Mutations in a nanobody that binds a DUF1488 domain protein, worked one at a time

The target is a DUF1488 domain-containing protein from Shewanella, and the binder is a nanobody of 118 residues. The binder covers a mixed surface. A greasy patch of helix residues, L37, P51 and V54, lies beside W13 on a strand. Next to it runs a loop with two acids, E47 and E48, followed by A49 and Q50. R17 and N36 lie elsewhere on the covered surface, and the tail of the chain, around N87 and I89, meets the nanobody's framework. Every structure and every outcome below is computed by models; nothing has been measured in a laboratory.

Residues are numbered sequentially along each chain as shown, not by an antibody numbering scheme.

Target sequence: MNQSVIFGDSCQWDTDRSSVHFVAQQQGMTIDCYINLAALLALSGLEEAQPQQVIALFEQFRFDIEDRAQELIDQEAVDEQGCLVINSI

Starting nanobody: QVQLVESGGGLVQAGGSLRLSCAASRSTSIPILMGWYRQAPGKQRELVADIYDRGSTNYADSVKGRFTIARDNAKNTAYLQMNSLKPEDTAVYYCNALLYDGSFVSLWGQGTQVTVSS

Predicted starting complex, target first:
Amino acid sequence: MNQSVIFGDSCQWDTDRSSVHFVAQQQGMTIDCYINLAALLALSGLEEAQPQQVIALFEQFRFDIEDRAQELIDQEAVDEQGCLVINSI
Amino acid sequence: QVQLVESGGGLVQAGGSLRLSCAASRSTSIPILMGWYRQAPGKQRELVADIYDRGSTNYADSVKGRFTIARDNAKNTAYLQMNSLKPEDTAVYYCNALLYDGSFVSLWGQGTQVTVSS
Repeated sequence: MNQSVIFGDSCQWDTDRSSVHFVAQQQGMTIDCYINLAALLALSGLEEAQPQQVIALFEQFRFDIEDRAQELIDQEAVDEQGCLVINSI
Repeated sequence: QVQLVESGGGLVQAGGSLRLSCAASRSTSIPILMGWYRQAPGKQRELVADIYDRGSTNYADSVKGRFTIARDNAKNTAYLQMNSLKPEDTAVYYCNALLYDGSFVSLWGQGTQVTVSS
């Protein structure tokens, strides 16, 4: 049985992962979610972005990104650290 | 202008091995991240493996223990050793490199076919 997933409003750049980090909750459990920059650029139709544009690009496509994250959570596709990583394009 | 030069790939029987290479030609900086995505017909392009300039790696669950990614920063080249190949690994494999030179630039190779026969 799939449970409701709720996404938080915050997001931030994670330099070590070259990804934007955002948070989901399911059944009171926090799921750390990441979309890598290659996937974000591809979703945005861009090949290049300035560092200061990255968060704005995430926010512009947030609903699409959260929809994809929801699909992956429903498939139980978290990694060994319990993190969800969006790497498909 | 930076270009990705891919080599390797081809046809192999199940259980066999292949090695892919990808060099960031004419790059003046070390790519932050190099790796491979693959795309089978009718599917999205999915990450196979990548490796950061400092050496940390990520692998798709489906290839863990079978594929190994490495890089040579002096040559701006990444290598993907693919062992114990399965028919499910059949796809076009695309090299990807993330560069930073005041802006982020994501570059893609032309892709190379890997076909694993039963």

In the starting model, the third CDR loop of the binder supplies L98, Y100, S103, F104, V105 and S106 to the interface. Y52 comes from the second CDR, and Y37, R45, L47 and W108 come from the framework. Each mutant below changes one residue of the best design so far, which at the outset is the starting nanobody.

1. Q: The mutation is V to H at position 105, in the third CDR. The valine rests against the target's E48. Does a histidine, larger and more polar, serve better beside that acid?
A: No, the mutant is inferior by the score, and the starting design stays the best so far. H105 still rests against E48, but the neighborhood changes: the binder's S103 trades its hydrogen bond with E48 for one with Q50, and Y37 loses its contact with I89. Histidine is often uncharged, so it probably gains little from the acid to offset these losses.

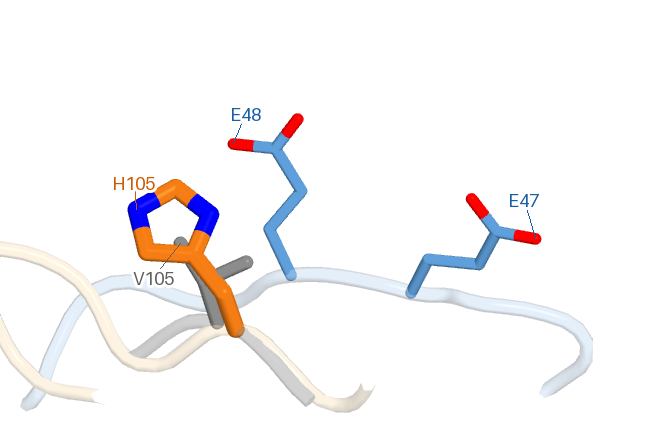
V to H at position 105, with the old side chain in gray, the new one in orange and target residues E47 and E48 in blue. These views use one predicted model apiece and draw its polar contacts as dashes; the text follows the consensus of the predictions, so the two can differ.

2. Q: The mutation is S to L at position 103. The serine hydrogen-bonds to the target's E48 and also touches Q50. Is it worth giving up that hydrogen bond for a larger, greasy side chain?
A: By the model's ranking, yes. This mutant ranks better and becomes the best design so far. L103 lies against E48, A49 and Q50, while the neighboring V105 loses its contact with E48. The likely gain is the broader nonpolar contact, which now includes A49.

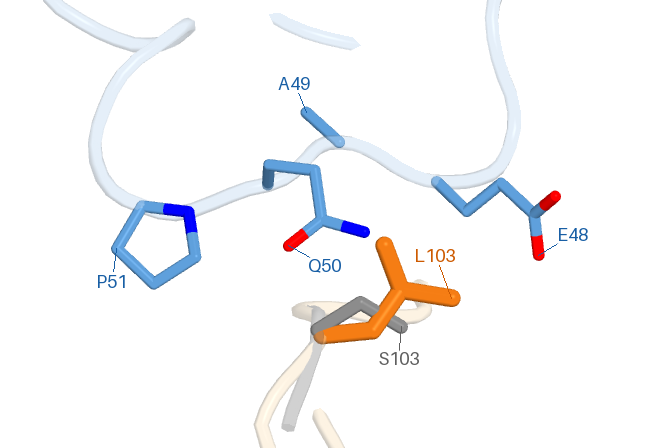
S to L at position 103, with target residues E48, A49, Q50 and P51.

3. Q: The mutation is F to L at position 104. The phenylalanine sits among the target's W13, L37, P51 and V54, and its backbone hydrogen-bonds to the backbone of A49. Can leucine, also greasy but without a ring, take its place?
A: The mutant ranks far worse, so the best design so far keeps F104. The model finds no placement it can trust for this variant, which means no new contacts can be described. An inference is that the patch needs the bulk of the aromatic ring and not just a nonpolar side chain.

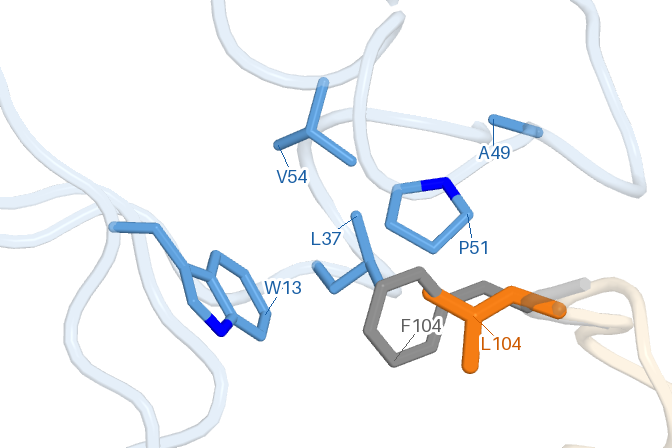
F to L at position 104, laid onto the earlier design's pose, with target residues W13, L37, A49, P51 and V54.

4. Q: The mutation is F to I at position 104. The same phenylalanine is replaced, with the same surroundings of W13, L37, P51 and V54 and the same backbone link to A49. Does a side chain branched close to the backbone do the job?
A: It is expected to reduce affinity by a large margin, and the mutation is not kept. Again the predicted complex is too uncertain to read contacts from. Isoleucine, like leucine, is greasy but smaller than phenylalanine and has no ring, which probably leaves the patch poorly filled.

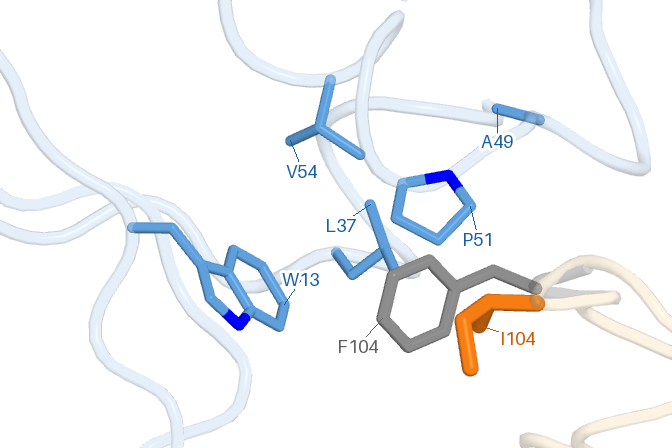
F to I at position 104, laid onto the earlier design's pose, with target residues W13, L37, A49, P51 and V54.

5. Q: The mutation is V to R at position 105. With L103 in place, the valine makes only slight contact with the target's E47 and E48. What might a long, positively charged side chain do there?
A: The mutant is superior by the score, and R105 is carried forward in the best design so far. The model shows R105 forming a salt bridge with E48. Opposite charges attract, and that is the probable reason arginine fares better here than valine.

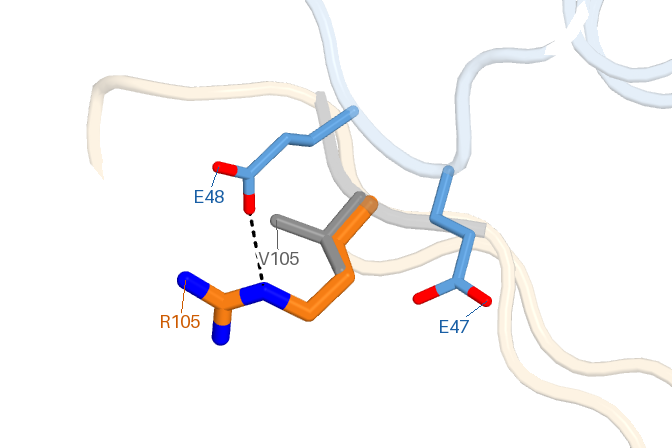
V to R at position 105, with target residues E47 and E48.

6. Q: The mutation is I to V at position 32, in the first CDR. The isoleucine only grazes the target's S18. Does trimming this side chain slightly matter?
A: This mutant ranks worse, and I32 stays. V32 grazes S18 just as the isoleucine did. The one change noted is elsewhere, where L47 of the binder loses a backbone-to-backbone hydrogen bond with N87. That loss may contribute, but the contacts at position 32 itself do not explain the result.

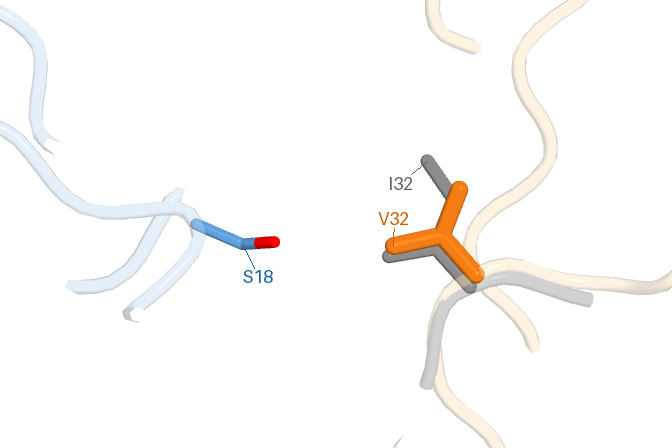
I to V at position 32, with target residue S18.

7. Q: The mutation is F to S at position 104. The phenylalanine still lies among W13, L37, P51 and V54, with its backbone bonded to that of A49. What happens when a small polar side chain replaces it?
A: The predicted affinity drops heavily, and F104 remains in the best design so far. The model gives no reliable arrangement for the variant. Serine is both small and polar, so it likely leaves a greasy surface uncovered.

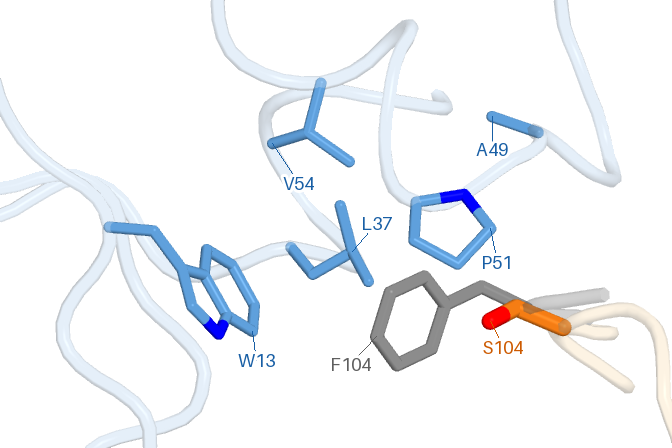
F to S at position 104, laid onto the earlier design's pose, with target residues W13, L37, A49, P51 and V54.

8. Q: The mutation is F to I at position 104 once more, now in a design that also carries R105. The phenylalanine's contacts are unchanged: W13, L37, P51, V54 and the backbone of A49. Does the new arginine nearby make isoleucine tolerable?
A: It does not. The mutant is again far inferior by the score and is set aside, and its pose is again too doubtful to interpret. The loss of the aromatic ring remains the likely cause, with or without R105.

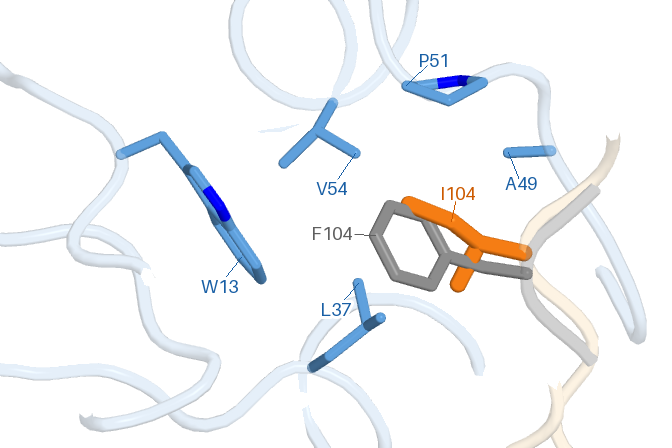
F to I at position 104, with target residues W13, L37, A49, P51 and V54.

9. Q: The mutation is F to V at position 104. The old residue touches W13, L37, P51 and V54 and shares a backbone hydrogen bond with A49. Can valine, smaller still but nonpolar, hold this spot?
A: The mutant ranks far worse, and the best design so far is unchanged. No dependable pose emerges, so its contacts stay unknown. Valine keeps the greasy character but has much less bulk and no ring, which fits the same inference as before.

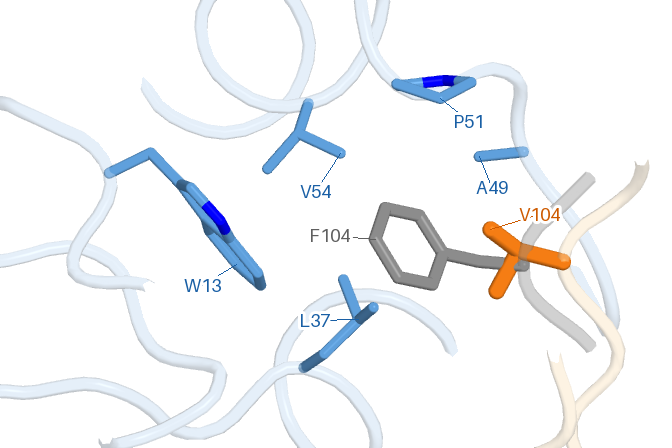
F to V at position 104, laid onto the earlier design's pose, with target residues W13, L37, A49, P51 and V54.

10. Q: The mutation is S to V at position 106. The serine contributes a hydrogen bond between its backbone and that of the target's E47. Could a greasy side chain add contact while leaving that bond alone?
A: It adds contact, yet the mutant is expected to reduce affinity sharply, and S106 is retained. V106 reaches A38 and L41 and keeps the backbone bond to E47. Meanwhile Y37 gives up N36 and I89 for a hydrogen bond to the backbone of N87, and R45 loses its backbone bond with I89. The larger side chain may be shifting the binder away from its framework contacts.

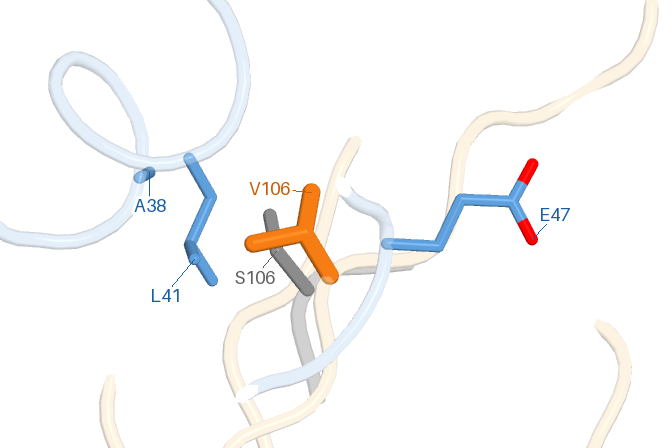
S to V at position 106, with target residues A38, L41 and E47.

11. Q: The mutation is Y to A at position 100. The tyrosine lies against the target's P51. How much depends on that side chain?
A: A great deal, according to the prediction: the mutant ranks far worse, and Y100 stays. A100 makes no lasting contact with the target. Removing the large aromatic side chain probably strips away the contact with P51 and leaves nothing in its place.

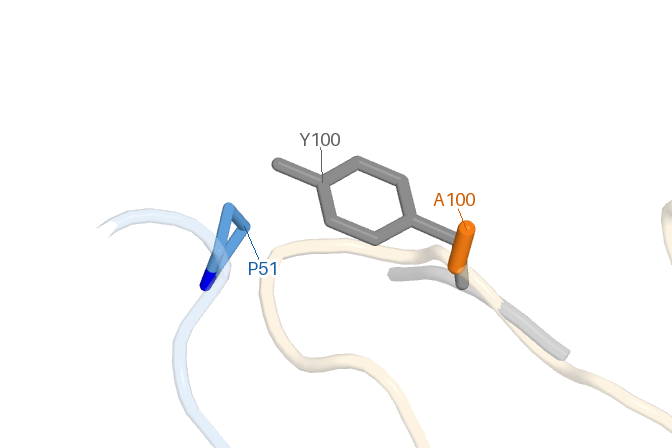
Y to A at position 100, with target residue P51.

12. Q: The mutation is S to N at position 106. The serine's known contact is still the backbone-to-backbone hydrogen bond with E47. Does a polar side chain suit this position?
A: The mutant is far inferior by the score and is not adopted. N106 keeps the bond to E47, touches A38 and L41, and its side chain hydrogen-bonds to the backbone of A38. At the framework, Y37 and R45 undergo the same changes as with V106. Since a greasy and a polar replacement both fail in the model, the shared problem is more likely size than polarity.

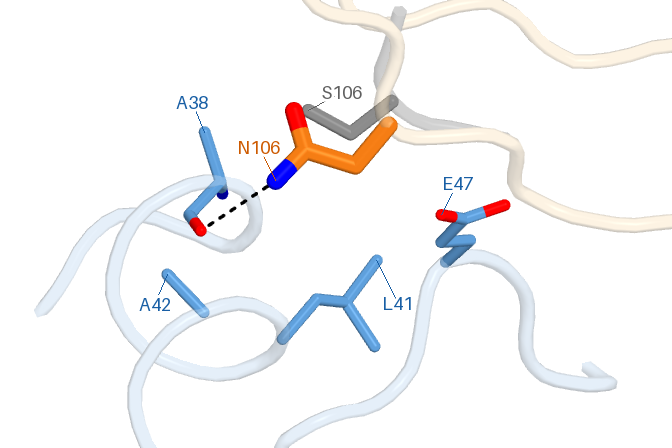
S to N at position 106, with target residues A38, L41, A42 and E47.

13. Q: The mutation is L to R at position 98. The leucine presses against the target's L37. Would a long, charged side chain find a use here?
A: The model predicts a large loss, and L98 is kept. The variant's placement is too uncertain to say where R98 goes. Putting a positive charge where two leucines meet is probably costly, since charged groups prefer water to greasy surroundings.

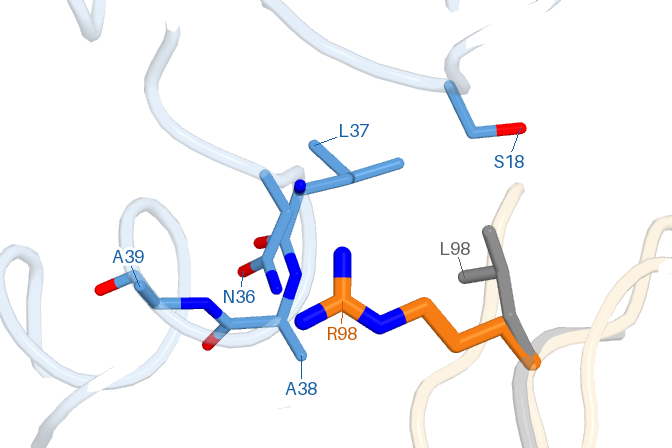
L to R at position 98, laid onto the earlier design's pose, with target residues S18, N36, L37, A38 and A39.

14. Q: The mutation is Y to S at position 52, in the second CDR. The tyrosine lies against the target's R17, and its side chain hydrogen-bonds to the backbone of that residue. Is this large side chain worth keeping?
A: Surprisingly, the smaller residue is expected to enhance affinity, and S52 joins the best design so far. S52 shows no stable contact with the target, and the hydrogen bond between Y37 and N36 disappears as well. The listed contacts only decrease, so they do not explain the gain.

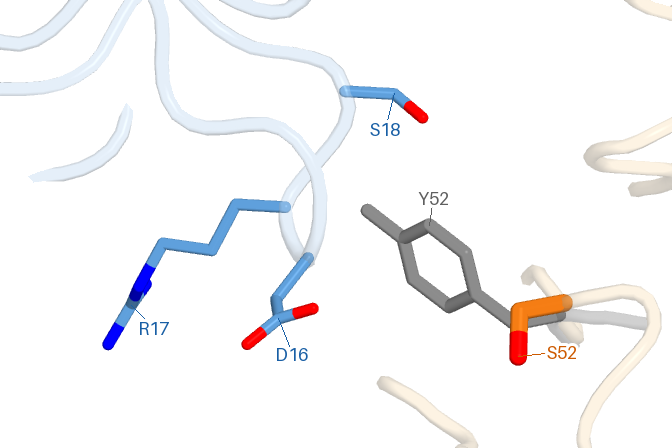
Y to S at position 52, with target residues D16, R17 and S18.

15. Q: The mutation is L to T at position 103. The leucine lies against E48, A49 and Q50. Can a smaller side chain with a hydroxyl group match it?
A: Roughly, yes. The mutant scores about level with its parent, so there is no reason to switch, and L103 stays. T103 touches E48 and hydrogen-bonds to Q50, but no longer reaches A49. The new hydrogen bond may offset the lost nonpolar contact.

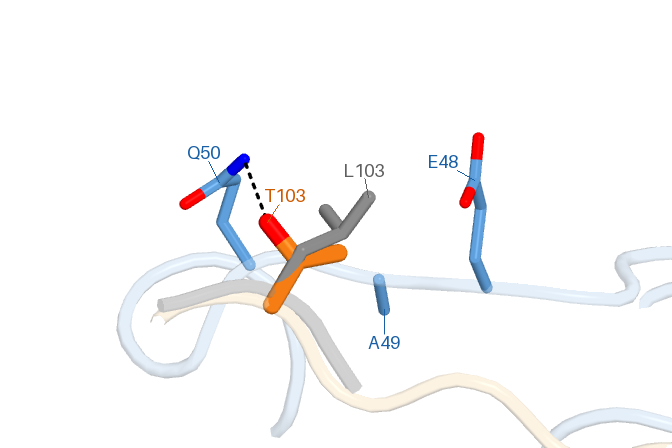
L to T at position 103, with target residues E48, A49 and Q50.

16. Q: The mutation is Y to L at position 100. The tyrosine lies against P51. Is a greasy side chain without a ring enough?
A: Not quite: the mutant ranks worse, and Y100 is kept. L100 makes only faint contact with P51, and L103 loses A49. Gains appear elsewhere, as L33 meets S18 and N36 and R45 meets I89, but they do not rescue the ranking. The aromatic ring of tyrosine probably covers the proline better.

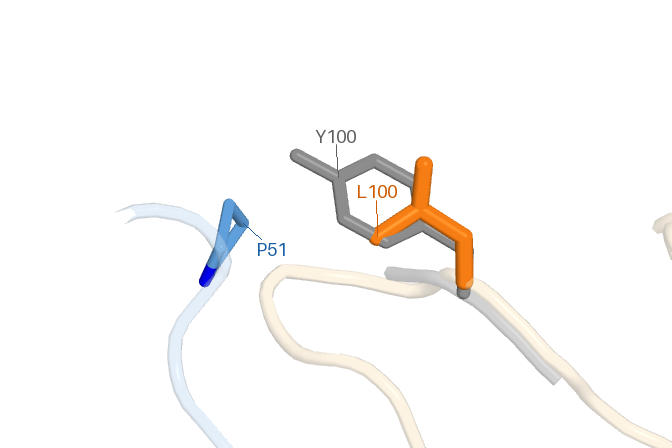
Y to L at position 100, with target residue P51.

17. Q: The mutation is I to V at position 32, tried earlier when position 52 was still tyrosine. With S52 now in place, the isoleucine again just grazes S18. Does the new background change the answer?
A: It does. The mutant is superior by the score this time, and V32 enters the best design so far. V32 itself still only grazes S18, but the neighboring L33 now touches S18 and N36, and Y37 regains its hydrogen bond to N36. The benefit seems to be indirect and to depend on S52, the only difference between the two parent designs.

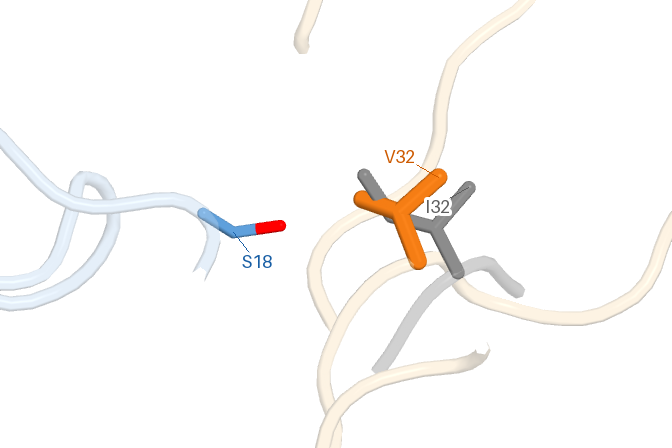
I to V at position 32, with target residue S18.

18. Q: The mutation is S to D at position 52. In the current design, the serine's side chain hydrogen-bonds to the backbone of the target's D16. Does an acid improve on it?
A: The mutant is expected to reduce affinity, and S52 remains. D52 has only marginal contact with D16, L33 loses S18 and N36, and R45 loses its side-chain contact with I89. Two negative charges close together repel, which likely makes aspartate a poor neighbor for D16.

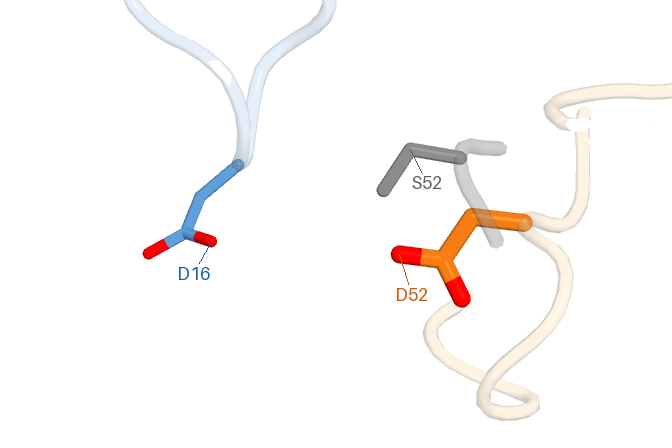
S to D at position 52, with target residue D16.

That completes the series. The best design overall carries four mutations: I to V at position 32, Y to S at position 52, S to L at position 103 and V to R at position 105. It ranks far better than the starting nanobody, and its interface is predicted with confidence.

Final nanobody: QVQLVESGGGLVQAGGSLRLSCAASRSTSIPVLMGWYRQAPGKQRELVADISDRGSTNYADSVKGRFTIARDNAKNTAYLQMNSLKPEDTAVYYCNALLYDGLFRSLWGQGTQVTVSS

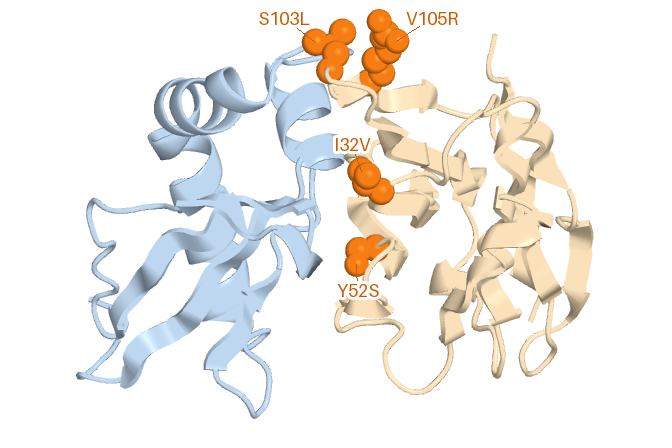
The whole final complex, with the target in pale blue, the binder in pale orange and the side chains that differ from the start as orange spheres.

What does this target want from a binder? The predictions favor, above all, an aromatic side chain at position 104 to fill the greasy patch of L37, P51 and V54. Phenylalanine holds that place, and leucine, isoleucine, valine and serine all fall far behind it. Position 100 favors tyrosine against P51: leucine is worse and alanine much worse. Position 98 favors a nonpolar side chain against L37, though arginine is the only replacement tried.

Position 106 favors a small residue. Serine bonds to E47 through its backbone, and both larger replacements score far lower even though they keep that bond and add contacts. More contacts, then, do not guarantee a better prediction.

Along the acidic loop, position 103 favors leucine over serine, with threonine about equal to leucine. Position 105 favors arginine over valine, while histidine ranked below valine in the starting background. The charge pairing with E48 is a plausible reason, but that salt bridge is not among the contacts listed for the final model, so it deserves some caution.

Near D16, position 52 favors serine over both tyrosine and aspartate. The final model also has R54 in a salt bridge with D16, which fits the idea that this spot suits positive or neutral groups better than acids. Position 32 depends on context: valine loses to isoleucine beside Y52 and beats it beside S52, so a rejected mutation can merit another try once its surroundings change.

The framework residues Y37, R45, L47 and W108 meet N36, N87 and I89 in the final model. None of them was mutated, so their importance is untested. What the predictions advise against is trimming the aromatic residues at 100 and 104, placing a charge at 98, adding bulk at 106 and setting an acid beside D16.